A tryptophan, set between a phenylalanine and a proline in a long loop, marked the binding site on the target, a pyridoxamine 5'-phosphate oxidase N-terminal domain-containing protein from Candidatus Uhrbacteria bacterium CG_4_9_14_3_um_filter_41_35. All structures and effects on binding described here were computed, not measured, and may be mistaken.

Target sequence: MKKVTKKQVREFLKSHYIMQIATVSRKKIPRVSVLLYAIDNDFNFYCATHSDSLKAKNMAVNKNVSLVVWENNNLSVQVDGKVEPIKDQKERLKIVDRLARAATADKDFWPPVLRISGDEYAVYKIVPSTIFALEIKSHSIRETVSPFTQIK

Starting 91-residue minibinder: SKLLNKIKLAKDLKKLAKELREEIEKAESFEEAKKVAKKFQKKMLKLFEKYEFDYKNEDYSSSEVLKEIEDFMNEMYDIAVHGIFRFFMYN

Here is the predicted structure of the unmutated complex.
Amino acid sequence: MKKVTKKQVREFLKSHYIMQIATVSRKKIPRVSVLLYAIDNDFNFYCATHSDSLKAKNMAVNKNVSLVVWENNNLSVQVDGKVEPIKDQKERLKIVDRLARAATADKDFWPPVLRISGDEYAVYKIVPSTIFALEIKSHSIRETVSPFTQIK
Amino acid sequence: SKLLNKIKLAKDLKKLAKELREEIEKAESFEEAKKVAKKFQKKMLKLFEKYEFDYKNEDYSSSEVLKEIEDFMNEMYDIAVHGIFRFFMYN
Repeated sequence: MKKVTKKQVREFLKSHYIMQIATVSRKKIPRVSVLLYAIDNDFNFYCATHSDSLKAKNMAVNKNVSLVVWENNNLSVQVDGKVEPIKDQKERLKIVDRLARAATADKDFWPPVLRISGDEYAVYKIVPSTIFALEIKSHSIRETVSPFTQIK
Repeated sequence: SKLLNKIKLAKDLKKLAKELREEIEKAESFEEAKKVAKKFQKKMLKLFEKYEFDYKNEDYSSSEVLKEIEDFMNEMYDIAVHGIFRFFMYN
């Protein structure tokens, strides 16, 4: 039995920094786009986008999102969740820092005393409701059983 | 003197911030912008080493020159982050 573990998914998500995310307008029209992300130990996702973007407008009126992070010959991780805006300025700056460190793959990216004027960013936490993972292998397919593992 | 080194550091950081802004605005891709940002991080850390500046343990509120140093450090970070993030912010 080839089951993807929660630890395996956590390590995969921590080593990646780009997701494809679907947001939904007030009229229930989906939009998919690419966005930087970082995660915490509880599988919450964090992201930032320009406050004038369609993503930001959609997430302001519809909290439901769906996202995927994947890599060929590795994992495909699908997440449904709800967005929460991050309003506290110190927390917003901390999230921008986490995104920058994730995107550069450098935990020591820039000195720790840094502050950023980030009023143009809308910053979000995405709290997962479900997480499904699939191990992508070129030679391993089971016809009678779903290949996805639910880890949340 | 210690004060002279801090004054020189502030001047060099101001110049470095201007150079970073010029280079990162020319970046044509996310990967290029990341390389520019990391390049300038290394340059800034070398300036700290050159002037024997212990950036982790300074009380930046204690003098005008230290406030200026902190402002340039934050300006450079702000420039680098916006330079990297702009490739994902508008759609």

In the starting model, binder residues Q41 and M44 of helix 2 and M76, Y77 and A80 of helix 3 surrounded that tryptophan, W110. Binder F85, F88 and M89 lay against the target's strands. Each mutant was built on and compared with the working design, the best sequence up to that point.

The first mutant combined L to F at position 20, in helix 1, with A to P at position 37, in helix 2, and the predicted effect was neutral. Binder L20 had only grazed target W110, while A37 had rested on target F109. The mutant could not be placed reliably, so contacts did not explain why a proline, usually disruptive in a helix, was tolerated. Neither swap was kept.

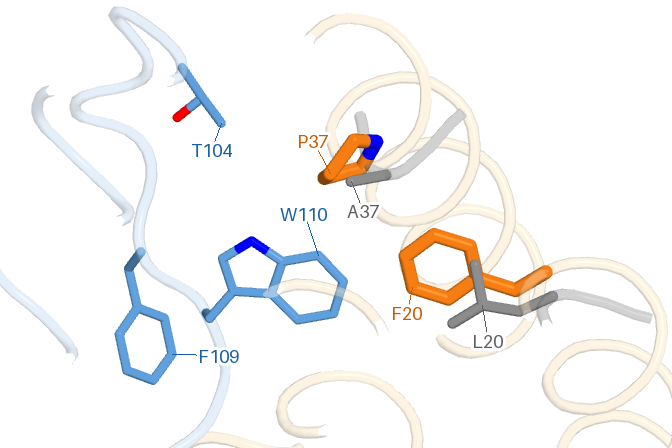
A to P at position 37 and L to F at position 20 near target T104, F109 and W110, with old side chains gray, new ones orange and target residues blue. The close-ups each come from a single predicted structure, whose polar contacts are dashed; a bond that most other predictions lack is treated as absent in the text.

Swapping F to V at position 30 and F to G at position 85 had a negative predicted effect. Binder F30 had covered target Y17, L36 and A103, and binder F85 had filled a hydrophobic patch formed by target L36, V96, L99, A100 and Y121. No dependable pose emerged. Lost aromatic packing was a likely cause, though the swaps could not be separated.

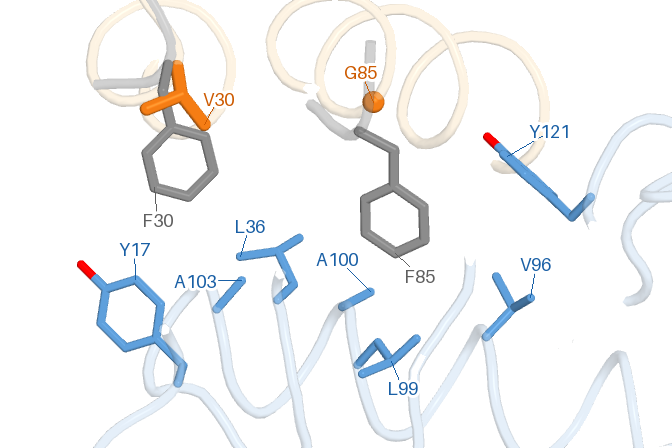
F to G at position 85 and F to V at position 30, overlaid on the earlier pose, near target Y17, L36 and Y121.

For Q to I at position 41 with D to N at position 78, the predicted effect was positive. Isoleucine kept the packing against target F109 and W110 but gave up a hydrogen bond to the D108 backbone. In helix 3, asparagine retained the aspartate's hydrogen bond to target S117, added bonds to the R115 and S117 backbone, and touched I116. Its amide can donate hydrogen bonds, which a carboxylate cannot. Both swaps entered the working design.

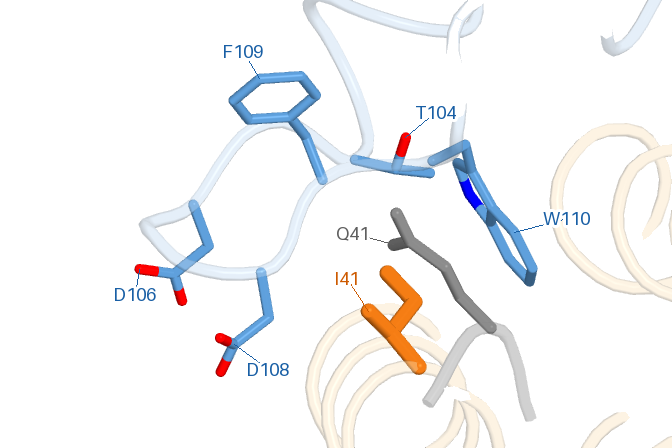
Q to I at position 41 beside target D108, F109 and W110.

H to K at position 82, paired with M to F at position 89, made essentially no predicted difference. Lysine kept a hydrogen bond to the target S117 backbone and traded the histidine's other contacts for a salt bridge to target E120. In the binder's tail, phenylalanine lay on target A48, T49 and Y121 as methionine had, with packing on H50 replacing a backbone hydrogen bond. Gains and losses may have cancelled, and the working design stood.

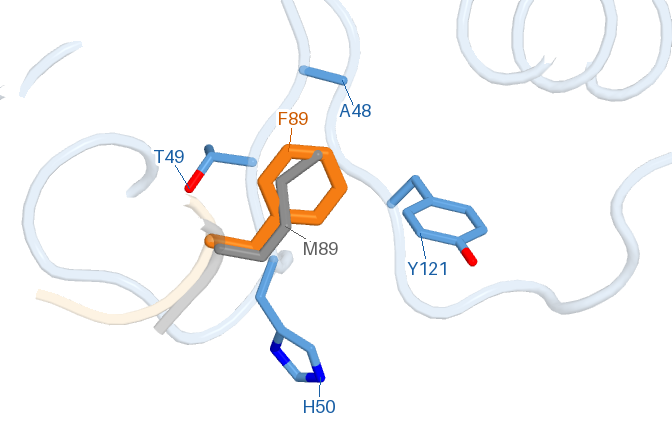
M to F at position 89 among target A48, T49, H50 and Y121.

The predicted effect of M to E at position 76 was negative. This helix 3 methionine had made only glancing contact with target W110, and the mutant's placement was uncertain. A charge beside the indole ring may have been costly to bury.

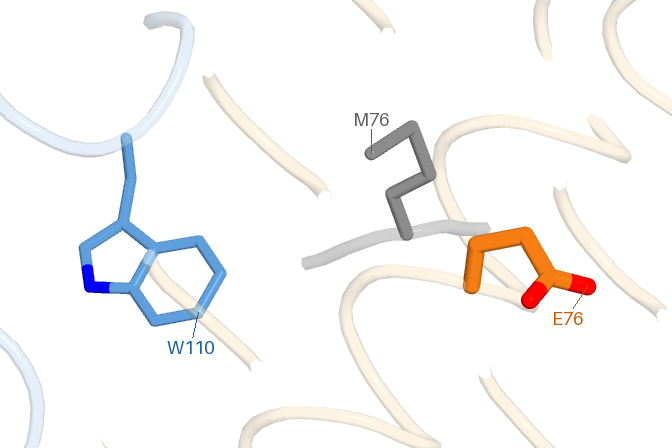
M to E at position 76 next to target W110.

Y to Q at position 77 also came out negative in the prediction. The tyrosine had hydrogen-bonded to target D97 and R101 while nestling against A100, W110 and L114 through I116. No trustworthy pose was obtained, but the shorter glutamine probably could not supply both a broad ring surface and a far-reaching polar tip.

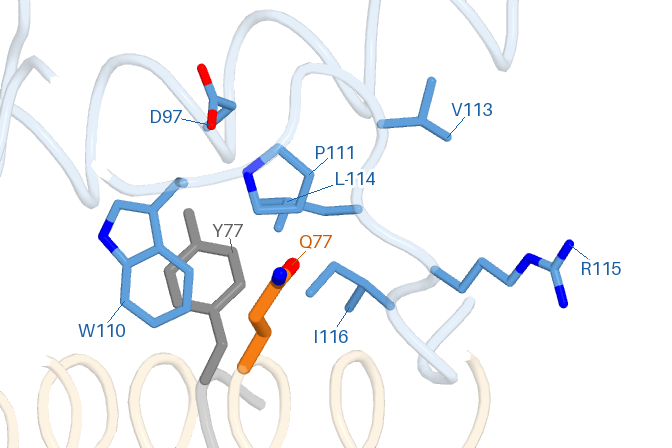
Y to Q at position 77 near target D97, W110, L114 and I116.

A mutant carrying N to H at position 78 and F to Y at position 88 gave a negative predicted effect. Binder N78 had bonded to target R115 and S117, and binder F88 had sat on target I18, V34 and L36. Histidine might have fitted the backbone poorly, or the added hydroxyl might have disfavored the nonpolar patch. Without a reliable model, both remained possible.

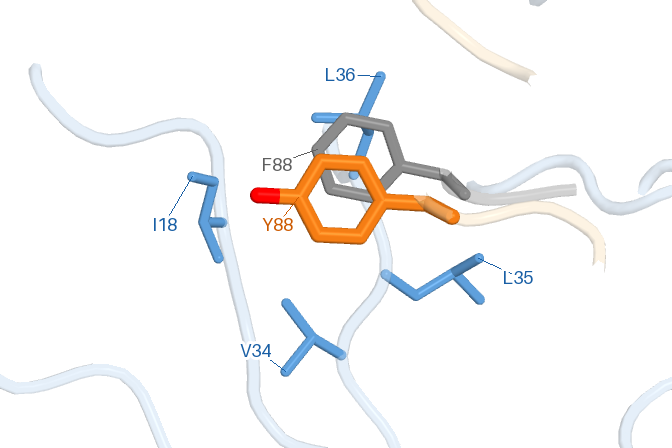
F to Y at position 88 against target I18, V34, L35 and L36.

With H to V at position 82, the predicted effect was negative. Histidine had hydrogen-bonded to target S117 and Y121 and leaned on I116, whereas the valine's contacts could not be established. Since the earlier lysine had preserved a bond to S117, this position seemed to prefer a longer side chain able to donate a hydrogen bond.

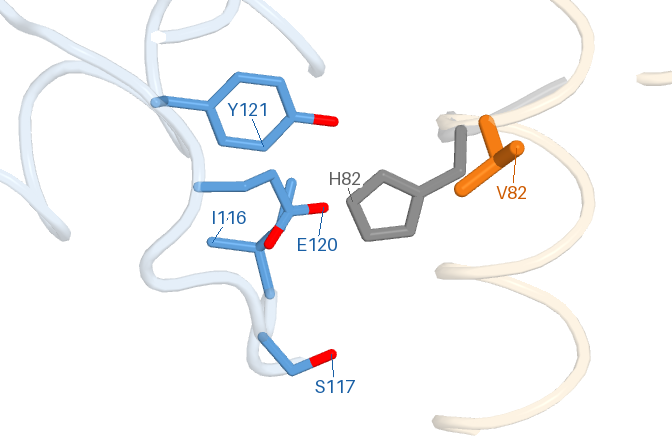
H to V at position 82 near target I116, S117, E120 and Y121.

Combining N to D at position 78 with A to L at position 80 produced a negative predicted effect and no settled pose. Aspartate presumably forfeited the asparagine's bonds to the target backbone, and leucine may have crowded target W110, where the alanine had fitted. Either could have been responsible.

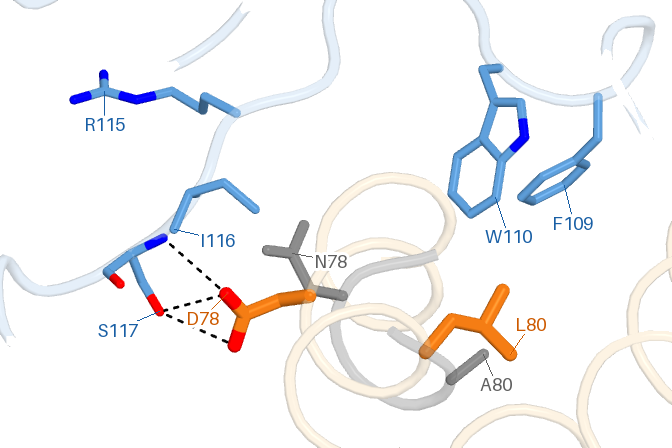
N to D at position 78 and A to L at position 80 near target W110, R115 and S117.

I to Q at position 41 restored the starting residue, and its predicted effect was positive. Isoleucine had touched target F109 and W110, whereas glutamine touched only F109. In the binder's adjoining loop, Y55 gained packing and a backbone hydrogen bond with target F109, and binder K56 bonded to the target D108 backbone. This became the working design. It differed from the start only at position 78, which identified the asparagine as the useful part of the earlier pair.

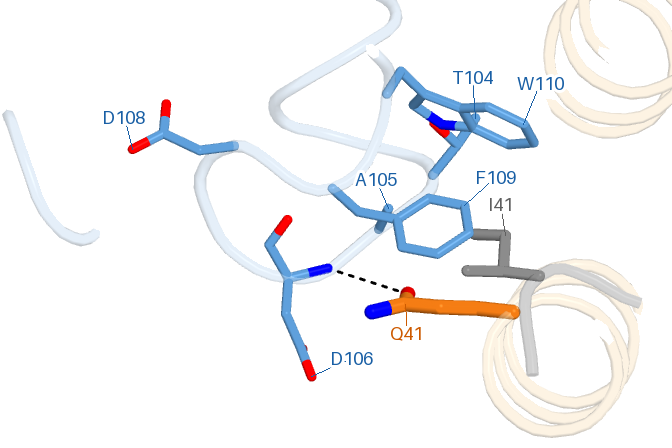
I to Q at position 41 beside target D108, F109 and W110.

L to Y at position 45, in helix 2, was predicted to have a negative effect. Leucine had lain against target F109, but tyrosine met P111 instead, and binder M44 and Y55 also lost hold of target F109. The larger ring apparently disturbed the cluster around that phenylalanine.

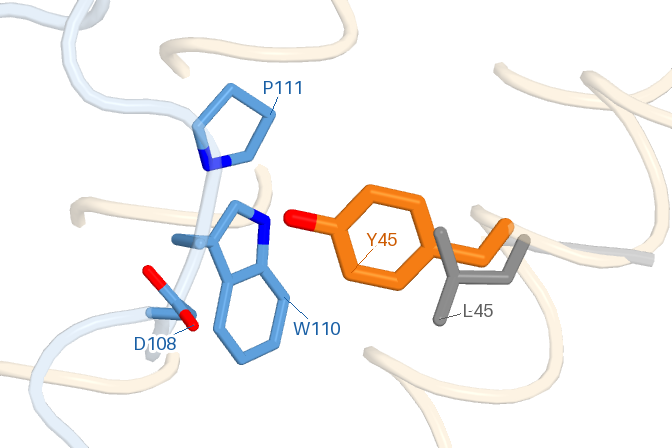
L to Y at position 45, with the old binder overlaid on the new pose, near target D108, W110 and P111.

For E to L at position 70, in helix 3, the prediction was positive. The glutamate's initial salt bridge to target R115 was already absent from the working design, where it simply touched target V113. Leucine kept that contact and plausibly suited a nonpolar neighbor better. The swap was carried forward.

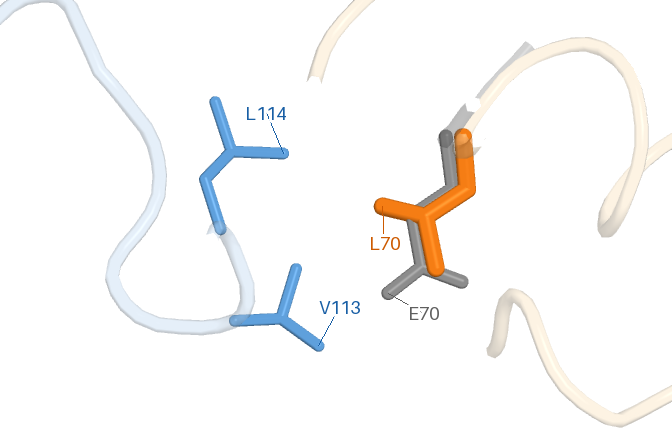
E to L at position 70 beside target V113 and L114.

Changing K to L at position 38 had a positive predicted effect. Lysine had contacted target A105, and leucine reached D106 as well. One turn back along helix 2, binder K34 gained hydrogen bonds to the backbone of target A102 and A103. Closer seating of this helix may have outweighed some packing lost by binder N78 and H82. The leucine joined the working design.

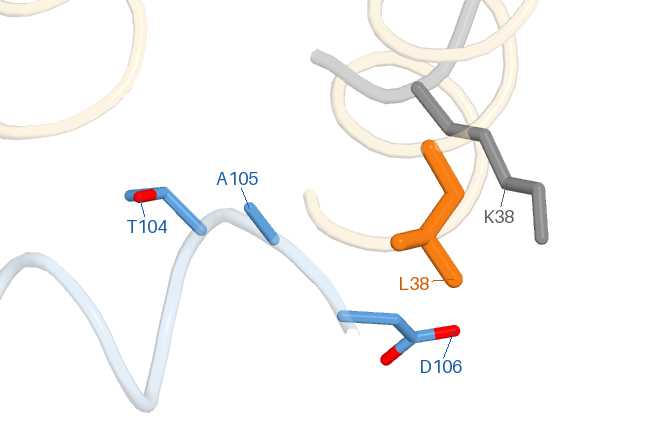
K to L at position 38 beside target T104, A105 and D106.

When L to Y at position 45 was combined with M to F at position 89, the predicted effect was strongly negative. Tyrosine again met target P111 in place of F109, while phenylalanine lost the contact with target A48 and the backbone hydrogen bonds with T49 and H50. Earlier mutants cast more suspicion on the tyrosine, but the size of this loss could not be assigned to it alone.

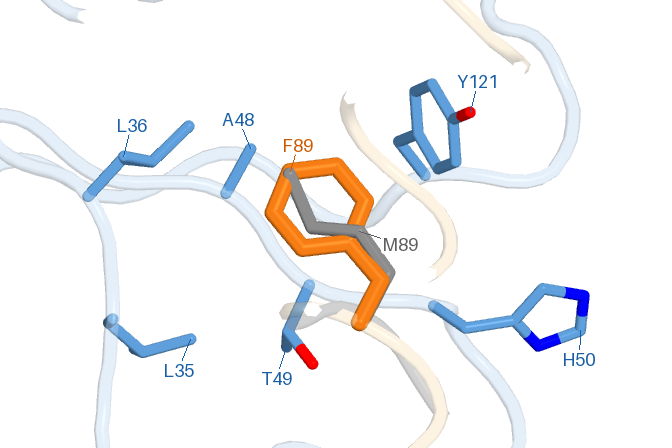
M to F at position 89 near target A48, T49, H50 and Y121.

A to Y at position 37 had a large negative predicted effect. Tyrosine kept the alanine's contact with target T104 and added packing and a hydrogen bond with W110, yet binder K34 lost its bonds to target A102 and A103. Given that the compact proline had been tolerated earlier, bulk probably wedged helix 2 away from the target.

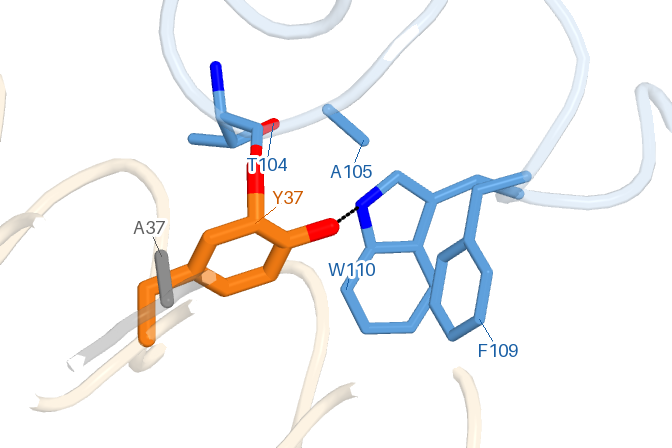
A to Y at position 37 near target T104, F109 and W110.

K to R at position 34, together with A to Y at position 37, was likewise strongly negative in the prediction. Arginine merely brushed the surface, making none of the lysine's hydrogen bonds to target Y17, A102 and A103. Tyrosine again reached target W110, and binder L38 lost target A105 and D106. The longer arginine evidently did not compensate for the tyrosine.

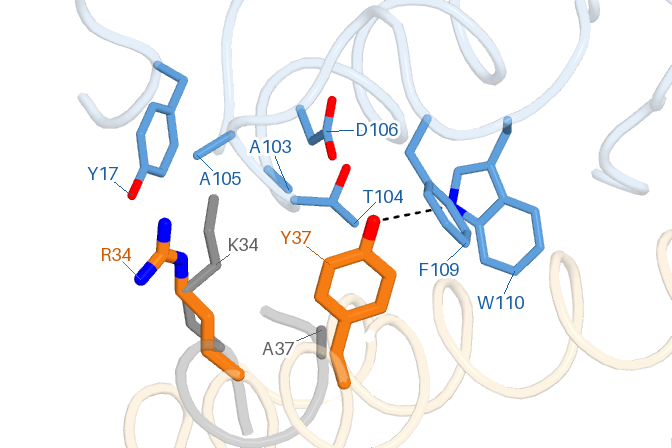
K to R at position 34 and A to Y at position 37 near target Y17, A103, T104 and W110.

The best design overall carried K to L at position 38, E to L at position 70 and D to N at position 78. Their combined predicted effect relative to the start was strongly positive, and the interface was modelled with confidence.

Final sequence: SKLLNKIKLAKDLKKLAKELREEIEKAESFEEAKKVALKFQKKMLKLFEKYEFDYKNEDYSSSEVLKEILDFMNEMYNIAVHGIFRFFMYN

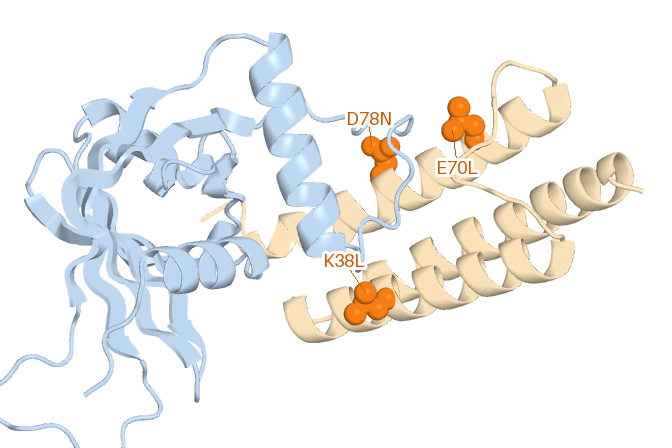
The whole final complex, with the target pale blue, the binder pale orange and side chains that differ from the start as orange spheres.

The predictions favored a binder with aromatic anchors: Y77 between target D97, R101 and W110, and, on the evidence of paired swaps, F30, F85 and F88 on the hydrophobic surface around target I18 and L36. They favored leucine at binder positions 38 and 70, facing target A105 and V113, and at position 45, where it enclosed target F109 together with binder Q41, M44 and Y55. Exposed target backbone was best met by hydrogen-bond donors, namely binder K34, Q41, N78 and H82. The models argued against a bulky ring at binder position 37 or 45, a negative charge at 76 or 78, valine at 82, and shrinking the aromatic anchors. An added contact was no predicted advantage when it came at the cost of the neighboring residues' fit.